The target is the LexA repressor DNA-binding domain-containing protein from Lederbergia galactosidilytica: MNRSNQGAFKTRNLSWRQKEIILAIKEYVEDNGYPPSYRELTNLVGLKSVSTLAGHLDRLKAKGYVSFMPGLPRTLSLNKEINVE

We start from this 94-residue minibinder: NALGVDPSTPEGRRRIIAYYTENVVEPAAEALEREIERRLAAEGSVSEREFIRAAARYSTAASRETADLPLSIAETLTERFDRRADEIYDRLMQ

Co-folded model of the target and the binder:
């Protein structure tokens, strides 16, 4: 069924942890009006290190889901319109 | 590692992956399934958001149990958990 292939969180190209990262960014921006820092996001998704998070963000950037400016705080943005629910 | 085998050998790698699949990945997937089933029984539905958070939480818990393993093995185990979570999602969230 072609419609099931287009849900943001039904794609098999993302791990469940990566889906959580996208959700956490979306919810943080909705709540605060600006994106989280890497440290804040690491804590929100329960990862032990910012380095691990950065690796996930690199993969998400490569797949087109996020953008950011290296070295600049709070520059994460979601590139694709993503609806959860 | 719990088996005391050399993970750098092909046989050691296979034995470690099999052991941790059975003793860490499968129990984590079963715990996820039970949590989703409990929420369905209690609340009648589980949102996509709720499933994502639960699956990620059990994935993180499982990866903590494999933190001392070589990265390639830990990644394989994470992929195995993700496939199990996909199966659970397909069965319970349809």

The site takes in the target's helical residues W16, R17, K19, E20, L23, L44, V45 and T52, along with loop residues R12, S15, G46 through S49, V84 and E85. The binder faces it with its second and third helices. Every structure and outcome we will see is computed rather than measured. Each round mutates the best design so far, which we call the baseline.

We begin with R49→Y in the binder's second helix, where arginine rests against target L23 and forms salt bridges with E27 and E85. What this does to predicted binding is weaken it sharply. No reliable bound arrangement emerges, perhaps because tyrosine offers those glutamates no positive charge.

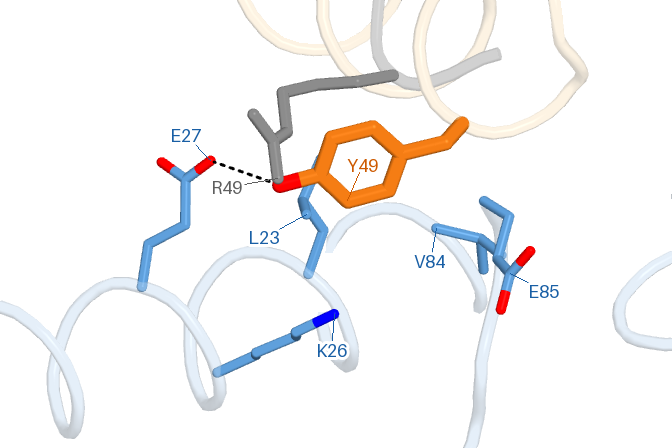
Binder R49→Y near target L23, E27 and E85, with the old side chain gray, the new one orange and target residues blue. Throughout, dashed lines are the polar contacts of just the one model drawn; some don't hold up in repeat predictions, and the text doesn't count them.

Round two tries S59→L on the same helix, where serine only grazes target R17. The mutant is predicted to bind as before. Leucine also just brushes R17, so the extra hydrocarbon apparently finds little to cover, although binder R49 picks up target V84.

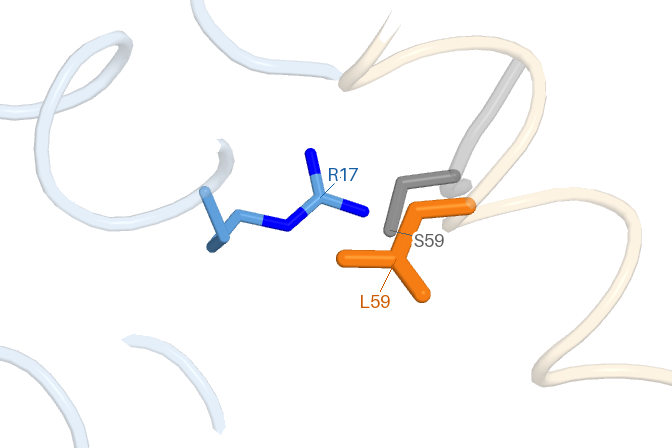
Binder S59→L beside target R17.

Round three pairs I52→V with S63→D, both in helix two. The isoleucine lies against target F9, W16, K19 and E20, and the serine hydrogen-bonds to R17. Given both mutations, the binder is expected to bind no differently. Valine trades F9 for L23, aspartate hardly reaches R17, and binder D86 meets target R12. Gains and losses may cancel, and we keep the baseline.

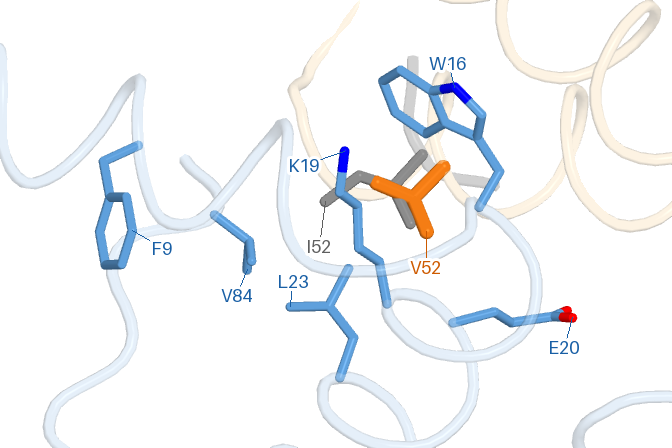
Binder I52→V among target F9, W16, K19, E20 and L23.

Next, I52→Q changes that same packing isoleucine alone. This binder is expected to bind far more weakly than the baseline, and the model cannot place it with confidence. A long polar amide probably sits poorly between the target's tryptophan ring and the hydrocarbon stems of its charged neighbors.

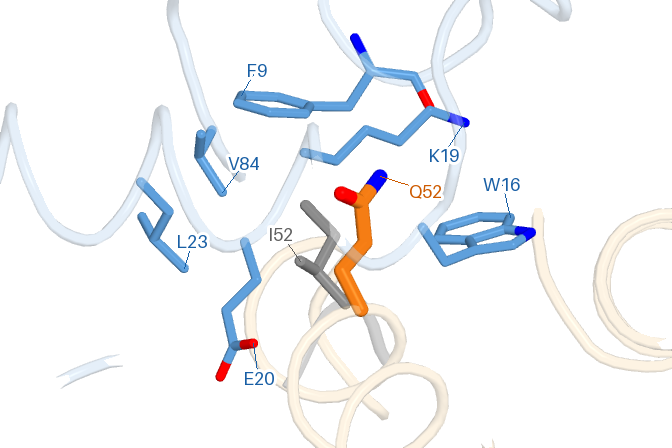
Binder I52→Q laid onto the baseline pose, near target W16, K19 and E20.

Round five is R53→H, at a helix-two arginine that pairs with target E27. Relative to the baseline, the predicted interaction is neither stronger nor weaker. Histidine hydrogen-bonds to target E20 and leans on E20 and L23, which may make up for the lost salt bridge. We leave it behind.

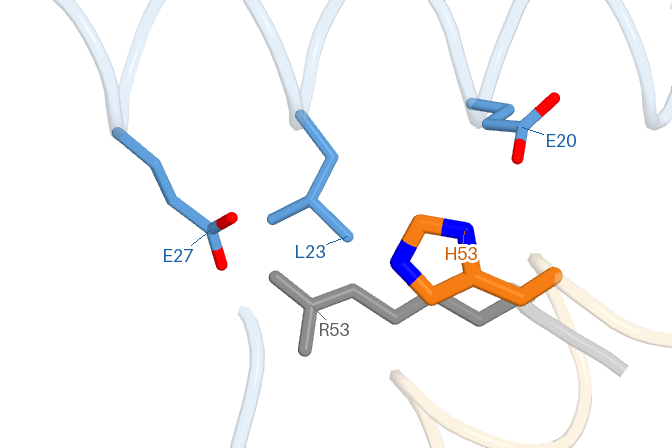
Binder R53→H with target E20, L23 and E27.

Round six combines R64→S and D82→F. The arginine, in helix two, sits near the like charge of target K48, while the aspartate, in helix three, nestles against target S15 and W16. Grafting these onto the baseline greatly loosens its modelled grip, and no convincing complex remains. Removing a repulsion ought to help, so suspicion falls on the bulky phenylalanine, but this pair cannot settle it.

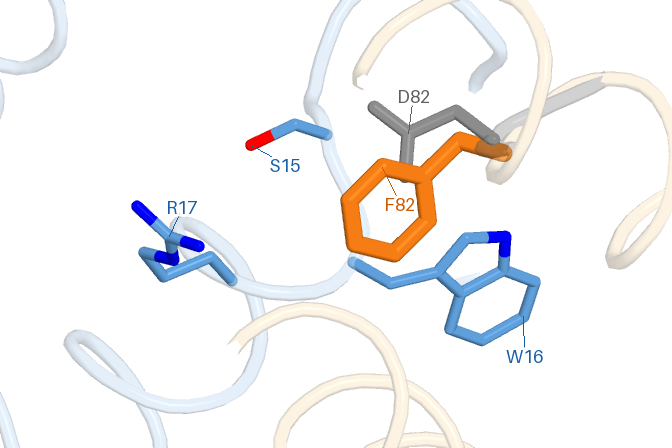
Binder D82→F laid onto the baseline pose, beside target S15, W16 and R17.

Now we take D82→K alone, at that same contact with target S15 and W16. Its predicted effect is to weaken binding severely, with the binder's placement left uncertain. This time the loss belongs to position 82. A long, positive side chain plausibly fits badly so near target R17.

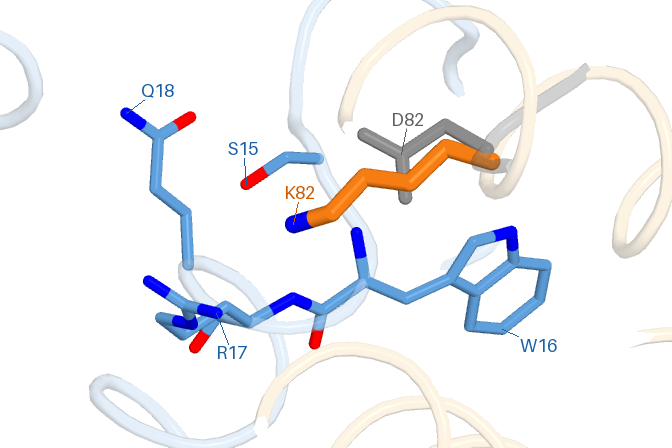
Binder D82→K laid onto the baseline pose, near target S15, W16, R17 and Q18.

Round eight brings A55→Y in helix two together with D82→Y. Both original residues touch target W16. The binder is now predicted to bind much less readily, and has no dependable pose. Two large rings may crowd the tryptophan, though we cannot apportion the blame.

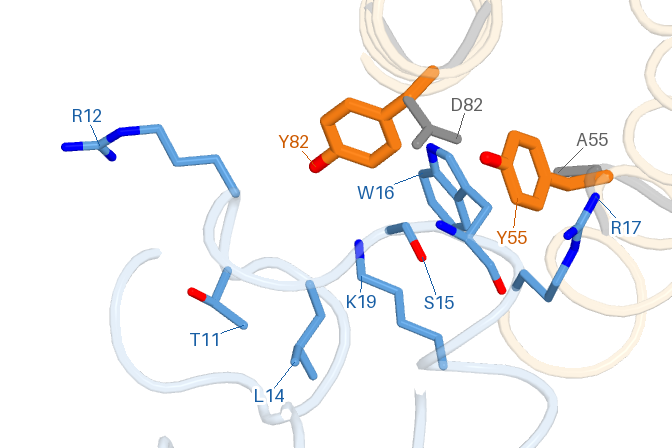
Binder A55→Y and D82→Y laid onto the baseline pose, around target S15, W16 and R17.

Round nine is A56→K, at a helix-two alanine lying against target E20. With this mutation, the binder is predicted to bind better. Lysine forms a salt bridge with E20, lays its stem along target W16 and V45, and hydrogen-bonds to the backbone of L44. Its length and charge both seem useful here.

The pose shifts as well. Binder S47 hydrogen-bonds to the target's E85 backbone, binder E48 pairs with K19, and binder S59 meets W16. Meanwhile binder R49 leaves target L23, and binder F51 and I52 leave W16. This is our new baseline.

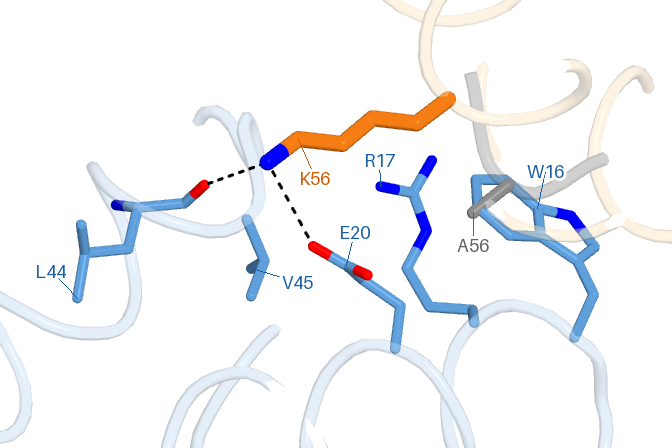
Binder A56→K among target W16, E20, L44 and V45.

Round ten tries E75→F in helix three, where glutamate now hydrogen-bonds to target S49 and T52. This binder is expected to bind more weakly than the baseline. Phenylalanine touches T52 but cannot make those bonds, and binder S63, L71 and A74 all lose target K48. The glutamate may help hold this edge of the interface in place.

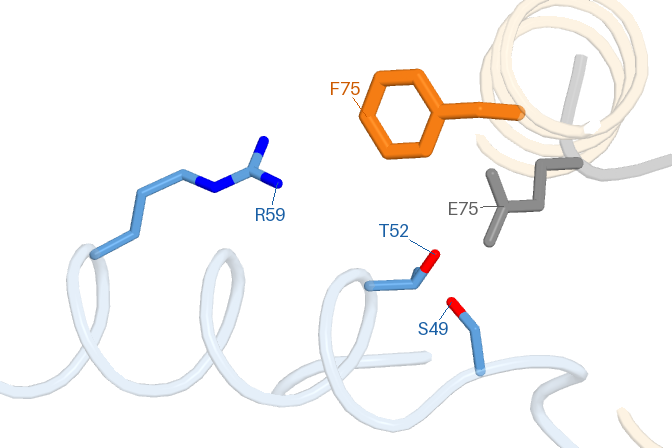
Binder E75→F near target S49, T52 and R59.

Next comes D82→P. In the current pose, the aspartate packs against target W16 and R17, with a hydrogen bond to the first and a salt bridge to the second. Against the baseline, the computed interaction is far weaker, and no trustworthy complex forms. Proline supplies neither bond and may also distort helix three.

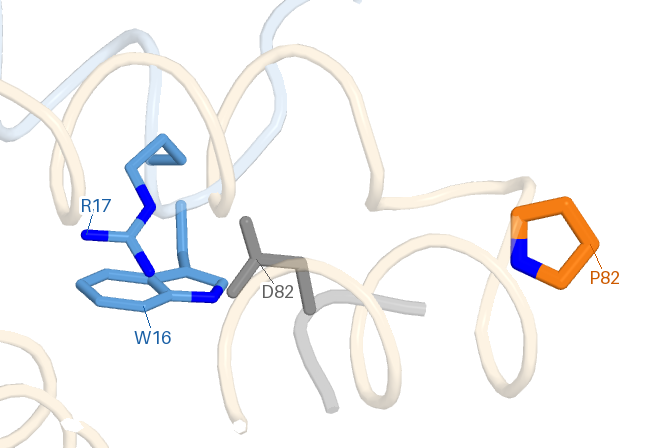
Binder D82→P laid onto the baseline pose, beside target W16 and R17.

Round twelve joins E48→S with Q94→Y. The glutamate, in helix two, pairs with target K19 and touches V84, while the terminal glutamine has no lasting contact. Adding these to the baseline loosens its predicted grip. Serine touches V84 and bonds to the E85 backbone, tyrosine reaches target R12, and binder I52 regains W16. But the K19 salt bridge is gone, as is the bond from binder S47 to E85. The lost charge pair is a plausible cause, though neither mutation is tested alone.

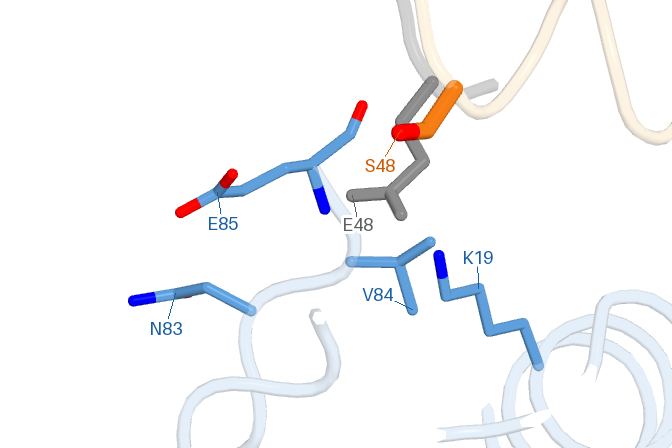
Binder E48→S near target K19, V84 and E85.

Round thirteen makes D86→L and D90→I in helix three. Binder D86 touches target S15 and hydrogen-bonds to the W16 backbone, while D90 only skims target K10. The pair weakens predicted binding drastically, leaving the pose unresolved. Leucine's side chain cannot accept that hydrogen bond, which may matter more than the marginal contact at 90.

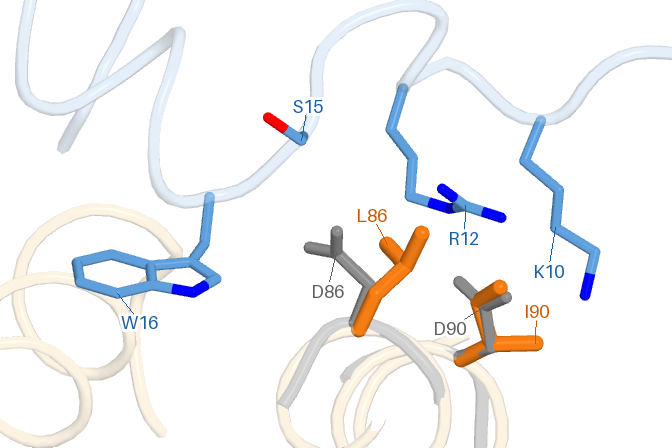
Binder D86→L and D90→I laid onto the baseline pose, near target K10, R12, S15 and W16.

In round fourteen we have I52→T and L71→Y. The isoleucine rests on target K19 and E20, and the leucine, in helix three, on target K48. The binder is now modelled as binding less readily. Threonine touches E20 and L23, while tyrosine scarcely reaches K48. Binder Y89 gains a hydrogen bond to K19, but binder S47 loses its bond to E85. Poorer nonpolar packing at either mutated position could explain the drop.

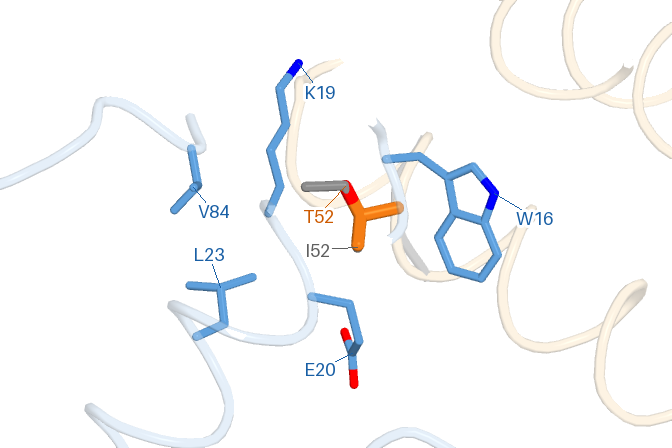
Binder I52→T near target K19, E20 and L23.

Round fifteen uses D82→N and D86→S, at the two aspartates that hydrogen-bond to target W16. Given these, the binder is expected to bind far worse, and its position becomes doubtful. Both replacements can still hydrogen-bond, so polarity alone seems insufficient. The missing charges, including the partner for target R17, may be the reason.

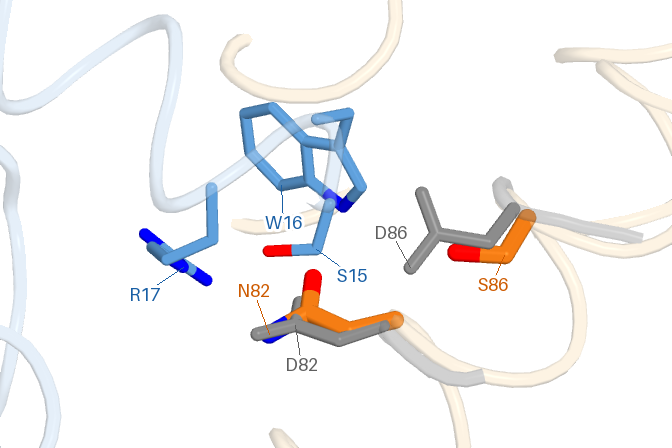
Binder D82→N and D86→S laid onto the baseline pose, beside target S15, W16 and R17.

Round sixteen changes the same two aspartates beside target S15, W16 and R17, now with D82→E and D86→M. This binder is predicted to bind much more weakly than the baseline, again without a credible pose. Glutamate keeps the charge, so either its extra length is unwelcome, or losing D86 is enough, or both.

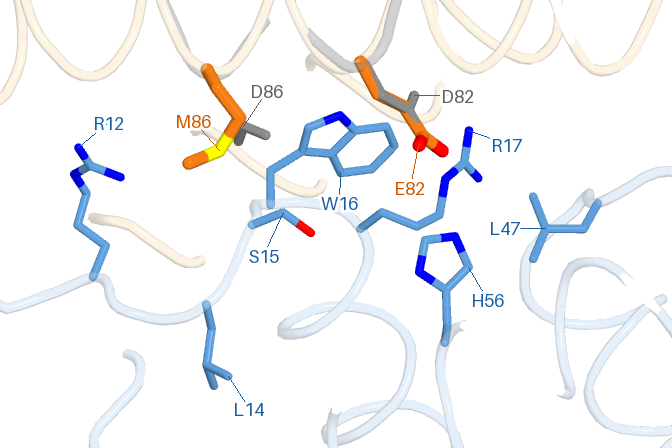
Binder D82→E and D86→M laid onto the baseline pose, around target S15, W16 and R17.

Round seventeen combines I52→V with T78→Q. The isoleucine touches target K19 and E20, and the threonine, in helix three, makes only glancing contact with target R17 and L47. Relative to the baseline, the predicted interaction is stronger. Valine adds target L23, while glutamine hydrogen-bonds to the target's G46 backbone and lies along L47 and K48. Binder E48, R49 and F51 gain contact with target E85, L23 and W16 respectively, though binder S63 loses its bond to K48. Glutamine's longer reach is an attractive explanation, but neither mutation is isolated, and we carry both forward.

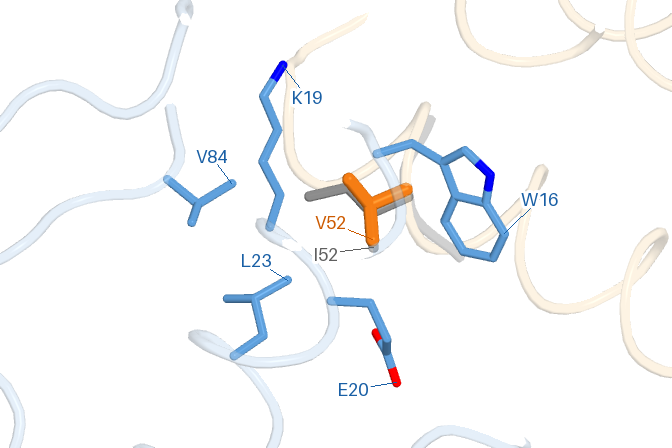
Binder I52→V among target W16, K19, E20 and L23.

That gives us the best design of the run. It carries I52→V, A56→K and T78→Q, has a confidently modelled interface, and is predicted to bind far better than the starting design.

Here is its sequence: NALGVDPSTPEGRRRIIAYYTENVVEPAAEALEREIERRLAAEGSVSEREFVRAAKRYSTAASRETADLPLSIAETLQERFDRRADEIYDRLMQ

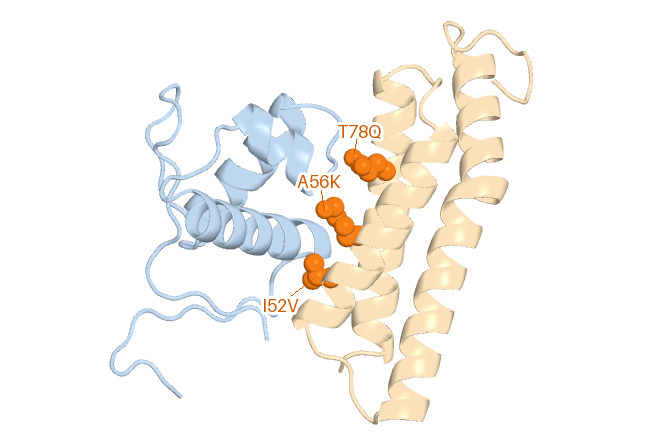
The whole final complex, with the target pale blue, the binder pale orange and side chains that differ from the start as orange spheres.

So what does this target want? The predictions favor enclosing its W16 with binder F51, A55, K56, S59, F81 and A85, with aspartates at 82 and 86 supplying hydrogen bonds and D82 pairing with target R17. The case is firmer for D82, since D86 never changes alone. They also favor lysine at 56 to meet target E20, a branched nonpolar residue at 52, and arginine over tyrosine at 49.

Around the edges, the favored binder has glutamate at 75 for target S49 and T52. With less certainty, it has glutamate at 48 for target K19, and leucine at 71 and glutamine at 78 along the target's G46 to K48 loop. Binder positions 53 and 59 look more forgiving, at least in the starting pose. The predictions argue against polar residues at 52, aromatic rings in place of the charged contacts, and giving up the two aspartates beside the target's tryptophan.